The target is a DUF1934 domain-containing protein from Aneurinibacillus, and the binder is a 92-residue minibinder.

Target sequence: MIQLGKPPVQEVSIELISESSLGTSPSDIHKAAYSGQLYFMNGTWYIKYIEQEEEGQTNATVKVKEDEIVVIRNGLVSMRQSYRPGIKTSGSYVSLAGEMSMDTDTRDIRLHYDEEGYLTAAVWVYDLHLNEQNIGRYTVQCRLTRLSCNTY
Starting binder: MKEKTETLLVNLDGKEIPAVFIFSARTITERIIVPEEDKNLLIDVVRKFFLRGKPPVKTFEVEGEKRRYLAFPPFGKKGENHVLIMVYKRLN

Predicted complex (target, then binder):
């Protein structure tokens, strides 16, 4: 397990794989890749990256703990959503068109670590509801690869 | 400019569905109504929007000009799963 302390900020490649389905419909998959940073502070892992688009950018922070993940995005989209297994939580999604409430029912969180105790993946599964309507089940995998550096 | 209403066909999972578009100077509203048996087509639009997690950009021709718009999350009214509304706001 990771040794508690102040590990340095790690530059990481981030592969974000999202999958969703509803009922008997086939799953849909979306993949994205980013470069960002990974660090550990006060019992929490922080994954930070920029979603760069032609229209502008969004700064993303994913906070990861054993039994909670918080996704915070600011820019083209402003949102904050907490995911806690067995607990239905409300978040917000704000855009130029207005604000909407997003309700999530988190089914599971799984975390993976390398031999040195650095987080290498966070996987969570949730059901999304909008206006009490079940929109679908989502599985998100946030995979991290620490970038090689010339330090020893 | 005055509002202009136009009905266009959109493709939802291989089905051609009429959608009512209301065009104004800086905003476009798309409204889709389906029979109850097809409500899952609309839920899938919402699900796929949130799968990507970012607003897409669409181009519409307005007043003879191609203009770019940012799409916002599709939404329906509580208890009306057969109706979907999508709003587009002009970029810049």
């Amino acid at each position: 397990m990771i040794q508690l302390g102040k590990p340095p900020v790690q530059e990481v490649s981030i592969e974000l794989i999202s999958e969703s389905s509803l009922g008997t419909s086939p799953s849909d998959i979306h993949k994205a890749a980013y470069s960002g940073q990974l660090y550990f502070m006060n019992g929490t892992w922080y994954i930070k990256y920029i979603e760069q688009e032609e229209e502008g950018q969004t700064n993303a922070t994913v906070k990861v703990k054993e039994d909670e993940i918080v996704v915070i995005r600011n820019g083209l989209v402003s949102m904050r959503q907490s995911y806690r297994p067995g607990i239905k939580t409300s978040g917000s999604y704000v855009s130029l068109a207005g604000e909407m409430s997003m309700d999530t029912d988190t089914r599971d969180i799984r975390l993976h670590y390398d031999e040195e105790g650095y987080l290498t993946a966070a996987v969570w599964v949730y059901d999304l509801h909008l206006n009490e309507q079940n929109i679908g089940r989502y599985t998100v995998q946030c995979r991290l690869t620490r970038l090689s550096c010339n330090t020893y | 400019m005055k509002e202009k209403t136009e009905t266009l066909l959109v493709n939802l999972d291989g089905k051609e569905i009429p959608a009512v578009f209301i065009f104004s100077a800086r905003t476009i509203t798309e409204r889709i109504i389906v029979p109850e048996e097809d409500k899952n087509l609309l839920i899938d639009v919402v699900r796929k929007f949130f799968l990507r997690g970012k607003p897409p950009v669409k181009t519409f021709e307005v007043e003879g000009e191609k203009r770019r718009y940012l799409a916002f999350p599709p939404f329906g009214k509580k208890g009306e799963n057969h109706v979907l509304i999508m709003v587009y706001k002009r970029l810049n």

All structures and binding outcomes below are computer predictions; none has been tested in the lab.

## Round 1

The starting design is the first current lead. The mutations are V to Y at position 46, R to W at position 47, P to Y at position 55 and F to I at position 72. Carrying all four, the binder is predicted to form a far weaker interaction with the target than the current lead does, so the lead stays.

In the lead, helix residue R47 pairs with the target's D28 and hydrogen-bonds S20. V46 touches I135, P55 in a loop meets V77, and F72 on a strand covers S95, L96 and A97. The variant has no reliable placement on the target, so its new contacts can't be read. One plausible factor is that W47 has no positive charge to offer D28, but the round can't separate the four.

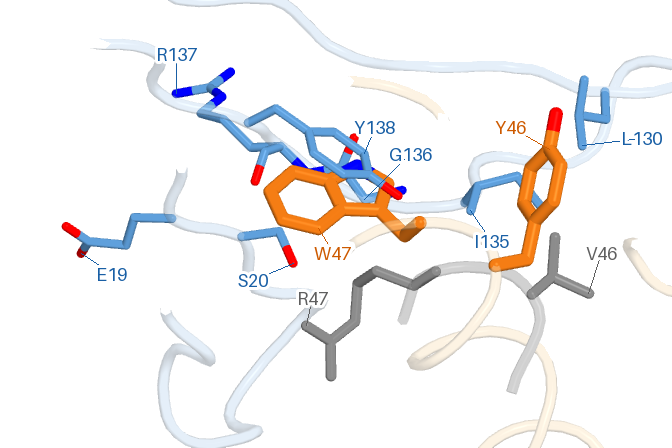
Binder mutations R to W at position 47 and V to Y at position 46 (old side chains gray, new ones orange) near target residues S20, L130, I135 and Y138 (blue), with the variant laid onto the earlier design's pose. Throughout, dashed lines are the polar contacts of just the one model drawn; the text goes by what most predictions agree on, which may be fewer bonds.

## Round 2

The mutations are R to V at position 47, L to R at position 51 and G to K at position 53. The binder bearing them is expected to engage the target far less tightly than the current lead, which is kept.

L51, one helical turn after R47, lies against the target's S18, E19, D28, I29, H30 and Y138. G53, in the loop after the helix, hydrogen-bonds R73 through its backbone. Again the variant can't be placed with confidence. V47 is uncharged, which may cost the pairing with D28, though the other two changes could matter as much.

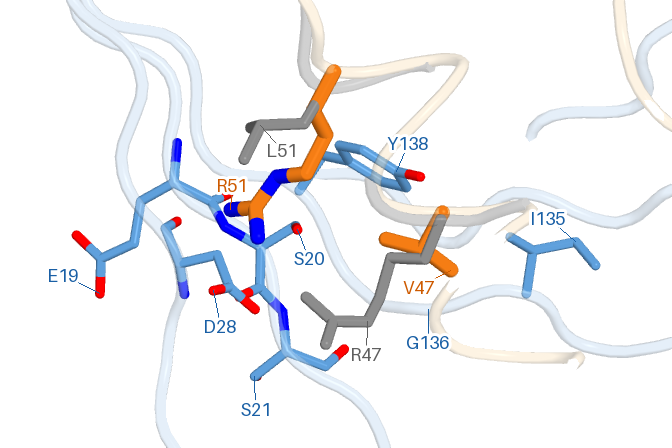
Binder mutations L to R at position 51 and R to V at position 47 near target residues S20, D28, I135 and Y138, with the variant laid onto the earlier design's pose.

## Round 3

The mutations are K to A at position 48, R to M at position 68, F to A at position 72 and K to Q at position 78. Swapped into the current lead, they are predicted to impair binding badly, and the lead stands.

K48 loses its contact with the target's D28, R68 its salt bridges to E54 and E55, and K78 its salt bridge to E132. A72 keeps only marginal contact with S95 and A97. The whole binder also shifts, and R47 no longer pairs with D28. Losing three positive charges near acidic residues probably hurts, but the shrunken side chain at 72 changed in the same round.

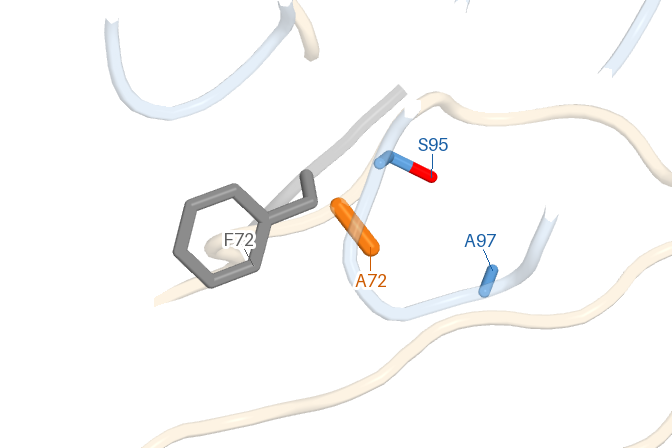
Binder mutation F to A at position 72 near target residues S95 and A97, with the old binder laid onto the new pose.

## Round 4

The mutations are R to F at position 47, F to V at position 50 and L to N at position 51. All told, this variant is predicted to bind the target much more weakly, and the lead is unchanged.

F50, on the helix, sits among the target's Y93, M100, M102, L128 and L130, a largely apolar patch. R47 and L51 hold the contacts already described. No trustworthy placement emerges for the variant. V50 is smaller and may cover that patch less well, but its share of the loss is unknown.

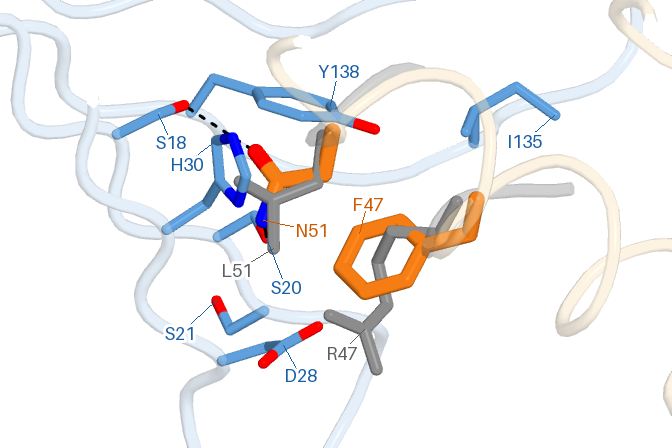
Binder mutations R to F at position 47 and L to N at position 51 near target residues S18, S20, D28, H30 and Y138.

## Round 5

The mutations are L to A at position 51, L to R at position 70 and P to Y at position 74. The short version: likely better binding. All three are carried forward in a new current lead.

A51 gives up most of L51's contacts, keeping light ones with the target's S18, S20, H30 and Y138. On the strand, L70 had no steady partner, whereas R70 forms salt bridges with E53 and E55. Y74 replaces a slight touch on M100 with contacts to A97 and M100 and a hydrogen bond to N131. R47 loses its hydrogen bonds to S20 but gains contact with L22. The new charge at 70 suits its acidic neighbors and may be part of the gain, though no variant isolates it.

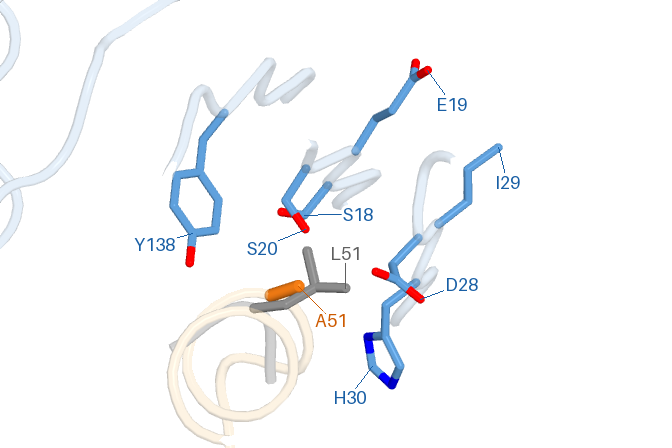
Binder mutation L to A at position 51 near target residues S18, S20, D28, H30 and Y138.

## Round 6

The mutations are A to V at position 51, R to S at position 68 and Y to F at position 74. The variant should bind the target about as well as the current lead, which stays in place.

V51 makes fuller contact with the target's S18, E19, S20, D28 and H30. S68 drops the salt bridge to E54, and F74 loses the hydrogen bond to N131 while still covering A97 and M100. Gains and losses may offset each other.

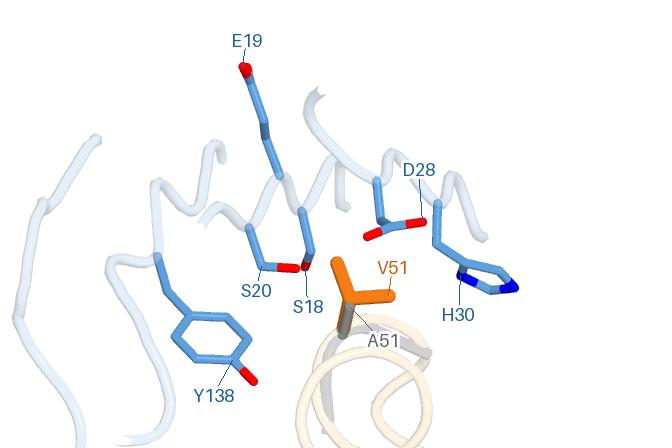
Binder mutation A to V at position 51 near target residues S18, E19, S20, D28 and H30.

## Round 7

The mutations are N to Q at position 40, R to F at position 47, R to K at position 70 and F to Y at position 75. Carrying them, the binder is predicted to interact far more weakly than the current lead, which is retained.

N40 has only slight contact with the target's L22. R47 pairs with D28 and lies along S20, S21, L22, I135 and Y138. R70 pairs with E53 and E55, and F75 rests on Q133 and I135. The variant's placement is unreliable. K70 keeps a positive charge while F47 does not, so the change at 47 is a plausible contributor, not a proven one.

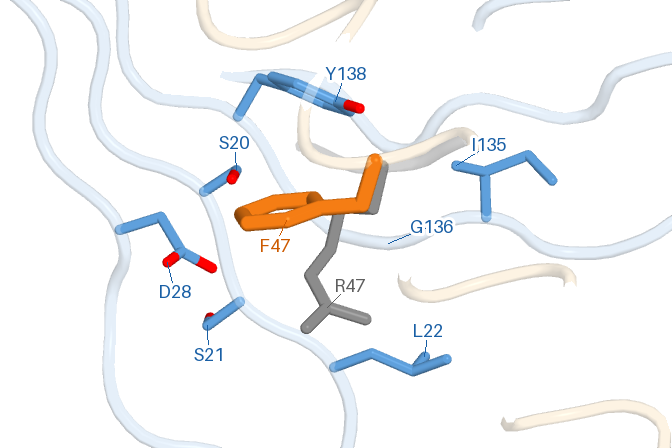
Binder mutation R to F at position 47 near target residues S20, L22, D28, I135 and Y138, with the variant laid onto the earlier design's pose.

## Round 8

The mutations are A to V at position 51, Y to T at position 74 and V to M at position 87. The binder bearing them is expected to engage the target about as tightly as the current lead, so nothing is carried forward.

V51 again broadens contact with the target's S18, E19, S20, D28 and H30. T74 loses the hydrogen bond to N131 but still reaches A97 and M100, and M87 keeps V87's contacts with L96 and A97. R47 regains its hydrogen bonds to S20. With most contacts preserved, a near-tie is unsurprising.

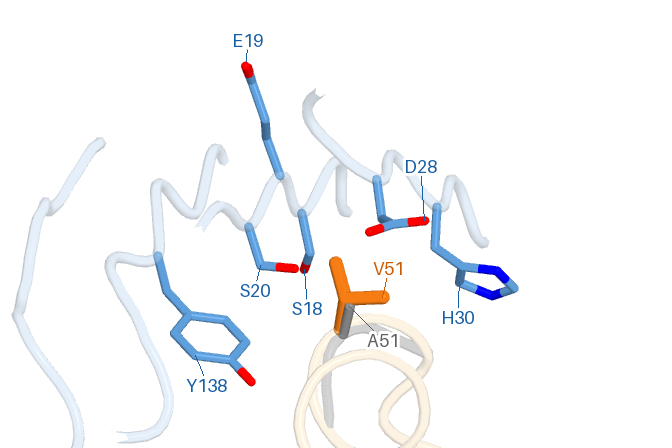
Binder mutation A to V at position 51 near target residues S18, E19, S20, D28 and H30.

## Round 9

The mutations are F to M at position 50, P to L at position 73, H to Y at position 82 and I to T at position 85. Swapped into the current lead, they are predicted to boost binding, and all four are carried forward in a new lead.

M50 touches only the target's Y93 and L130, fewer residues than F50 did. L73 settles against M100, where P73 made marginal contact, and Y82 does the same against Q133. T85 loses a slight touch on A97. The larger side chain at 82 may help, but the contacts don't fully explain the gain.

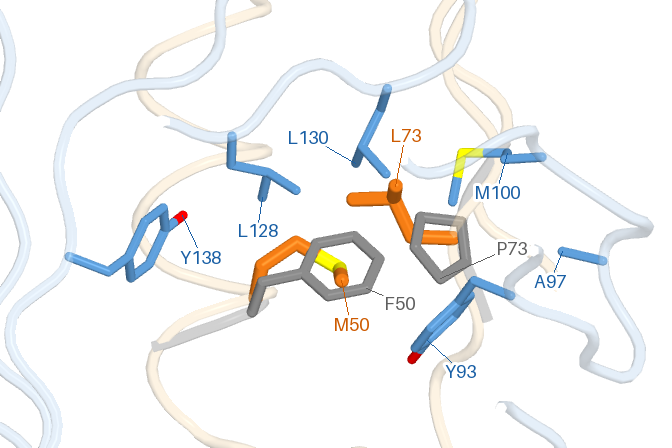
Binder mutations F to M at position 50 and P to L at position 73 near target residues Y93, M100, L128 and L130.

## Round 10

The mutations are M to E at position 50, R to N at position 70, F to W at position 72 and L to N at position 91. All told, the variant is predicted to bind the target much more weakly, and the lead holds.

N70 loses both salt bridges, to the target's E53 and E55. E50 trades Y93 and L130 for L128 and Y138. W72 keeps S95 and L96 but loses L76 and A97, and N91 has only a faint contact with E55. The missing charge at 70 is a likely cost, mixed with the others.

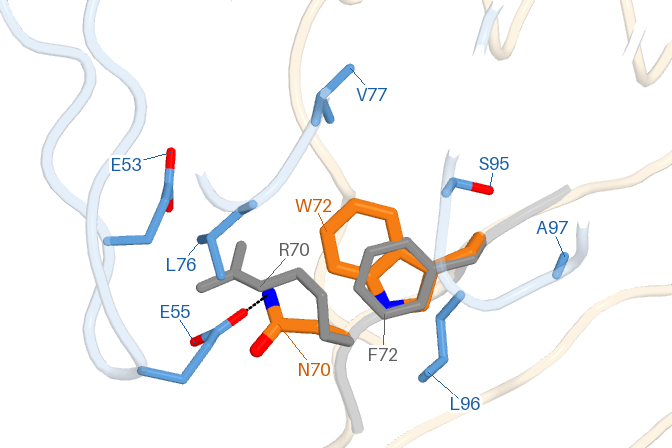
Binder mutations F to W at position 72 and R to N at position 70 near target residues E53, E55, L76, S95, L96 and A97.

## Round 11

The mutations are R to I at position 52, F to P at position 72, G to P at position 76 and K to R at position 77. The short version: likely much worse binding. The lead is unchanged.

I52 loses the backbone hydrogen bond to the target's H30. P72 touches only L96, where F72 also covers L76, S95 and A97. Positions 76 and 77 had only slight contacts to begin with. Proline's smaller side chain probably covers this patch poorly, though I52 may contribute too.

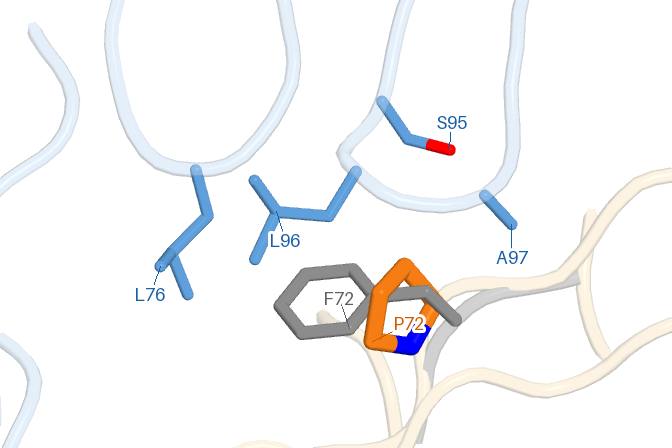
Binder mutation F to P at position 72 near target residues L76, S95, L96 and A97.

## Round 12

The mutations are I to R at position 43, R to K at position 68, K to E at position 77 and K to R at position 89. The variant should bind the target about as well as the current lead, which stays.

R43 swaps I43's contact with the target's I135 for L22 and a hydrogen bond to the backbone of N134. K68 loses the salt bridge to E54, E77 gains a hydrogen bond to Q133, and R89 still meets L96. New polar contacts may balance the lost ones.

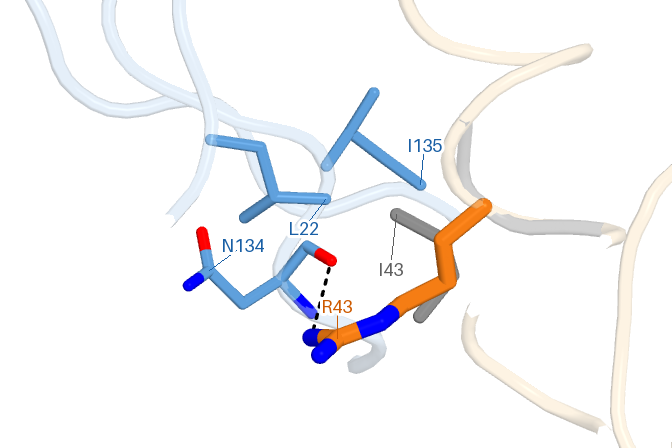
Binder mutation I to R at position 43 near target residues L22, N134 and I135.

## Round 13

The mutations are R to M at position 52, F to V at position 72, L to M at position 73 and L to I at position 91. Carrying them, the binder is predicted to form a weaker interaction than the current lead, which remains.

M52 still touches the target's H30 but loses the backbone hydrogen bond. V72 keeps S95, L96 and A97 but not L76, while M73 and I91 hold their predecessors' contacts. The smaller V72 may fill its site less well, but M52 is an equally open suspect.

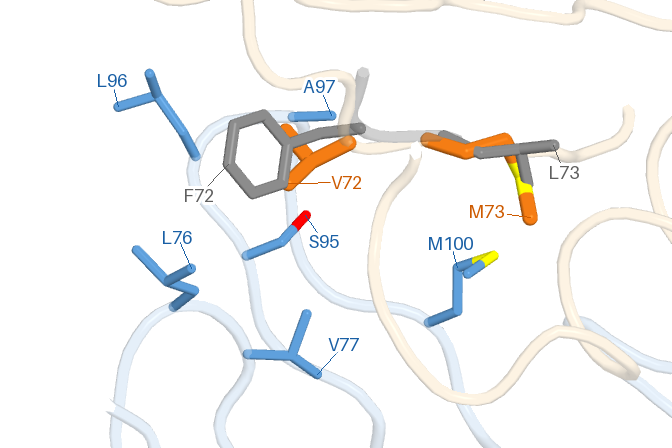
Binder mutations F to V at position 72 and L to M at position 73 near target residues L76, S95, L96, A97 and M100.

## Round 14

The mutations are I to R at position 43, V to A at position 46 and Y to F at position 82. The binder bearing them is expected to engage the target about as tightly as the current lead, so the lead stays.

R43 again reaches the target's L22 and the backbone of N134. A46 still touches I135, and F82 still covers Q133, which suggests that the hydroxyl of Y82 matters little.

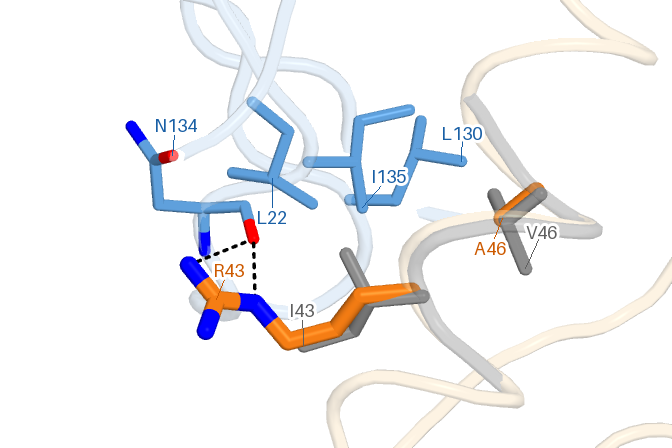
Binder mutations I to R at position 43 and V to A at position 46 near target residues L22, N134 and I135.

## Round 15

The mutations are A to L at position 51, Y to F at position 74, G to L at position 76 and E to D at position 80. Swapped into the current lead, they are not predicted to alter binding appreciably, and none is kept.

L51 recovers broad contact with the target's S18, E19, D28, I29, H30 and Y138. F74 loses the hydrogen bond to N131, L76 gains firmer contact with N131, and position 80 touches nothing steadily. The extra contact brings no predicted gain, and the contacts don't show why.

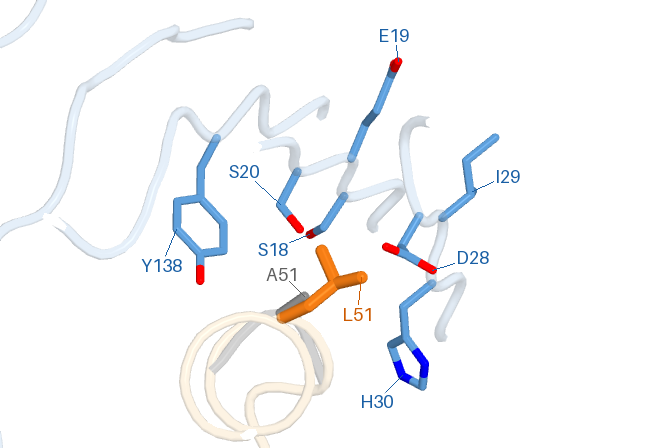
Binder mutation A to L at position 51 near target residues S18, E19, D28, I29, H30 and Y138.

## Where it ends up

The overall best is the lead set in round 9, predicted to bind far better than the starting design.

Final binder: MKEKTETLLVNLDGKEIPAVFIFSARTITERIIVPEEDKNLLIDVVRKFMARGKPPVKTFEVEGEKRRYRAFLYFGKKGENYVLTMVYKRLN

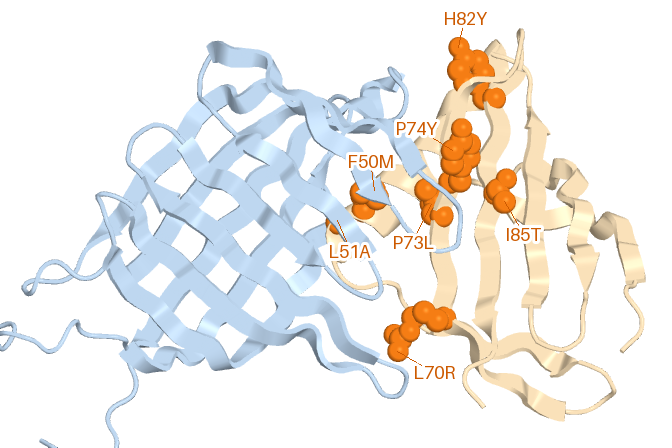
The whole final complex, with the target in pale blue, the binder in pale orange and the side chains that differ from the start as orange spheres.

## What this target wants from a binder

The predictions favor R at position 47, beside the target's S20, S21, L22, I135 and Y138. V, W and F there all appear in heavily losing rounds, always with other mutations. Pairing with D28 may help, but the final model lacks that salt bridge, so charge isn't the whole story.

They also favor F at position 72, against L76, S95, L96 and A97. I, A, W, P and V all appear in losing rounds, so neither a smaller side chain nor a bulkier aromatic one looks like a safe swap. A positive side chain at 70 suits E53 and E55, and R is the best supported. R68 is less critical: its salt bridge to E54 disappears in two near-ties.

Some positions are forgiving. Position 51 accepts A, V or L, while R and N appear only in losing rounds. Position 74 tolerates Y, F or T, 43 takes I or R, and 82 takes Y or F. At 50, M belongs to the best design, while V and E appear in losing rounds. R52 is best left alone, since both replacements lose its backbone hydrogen bond to H30 in losing rounds.

Above all, the predictions advise against removing positive charge opposite the target's acidic residues at several sites at once, or trimming the side chain at 72. Because mutations always came in groups, these remain leanings rather than proven single effects.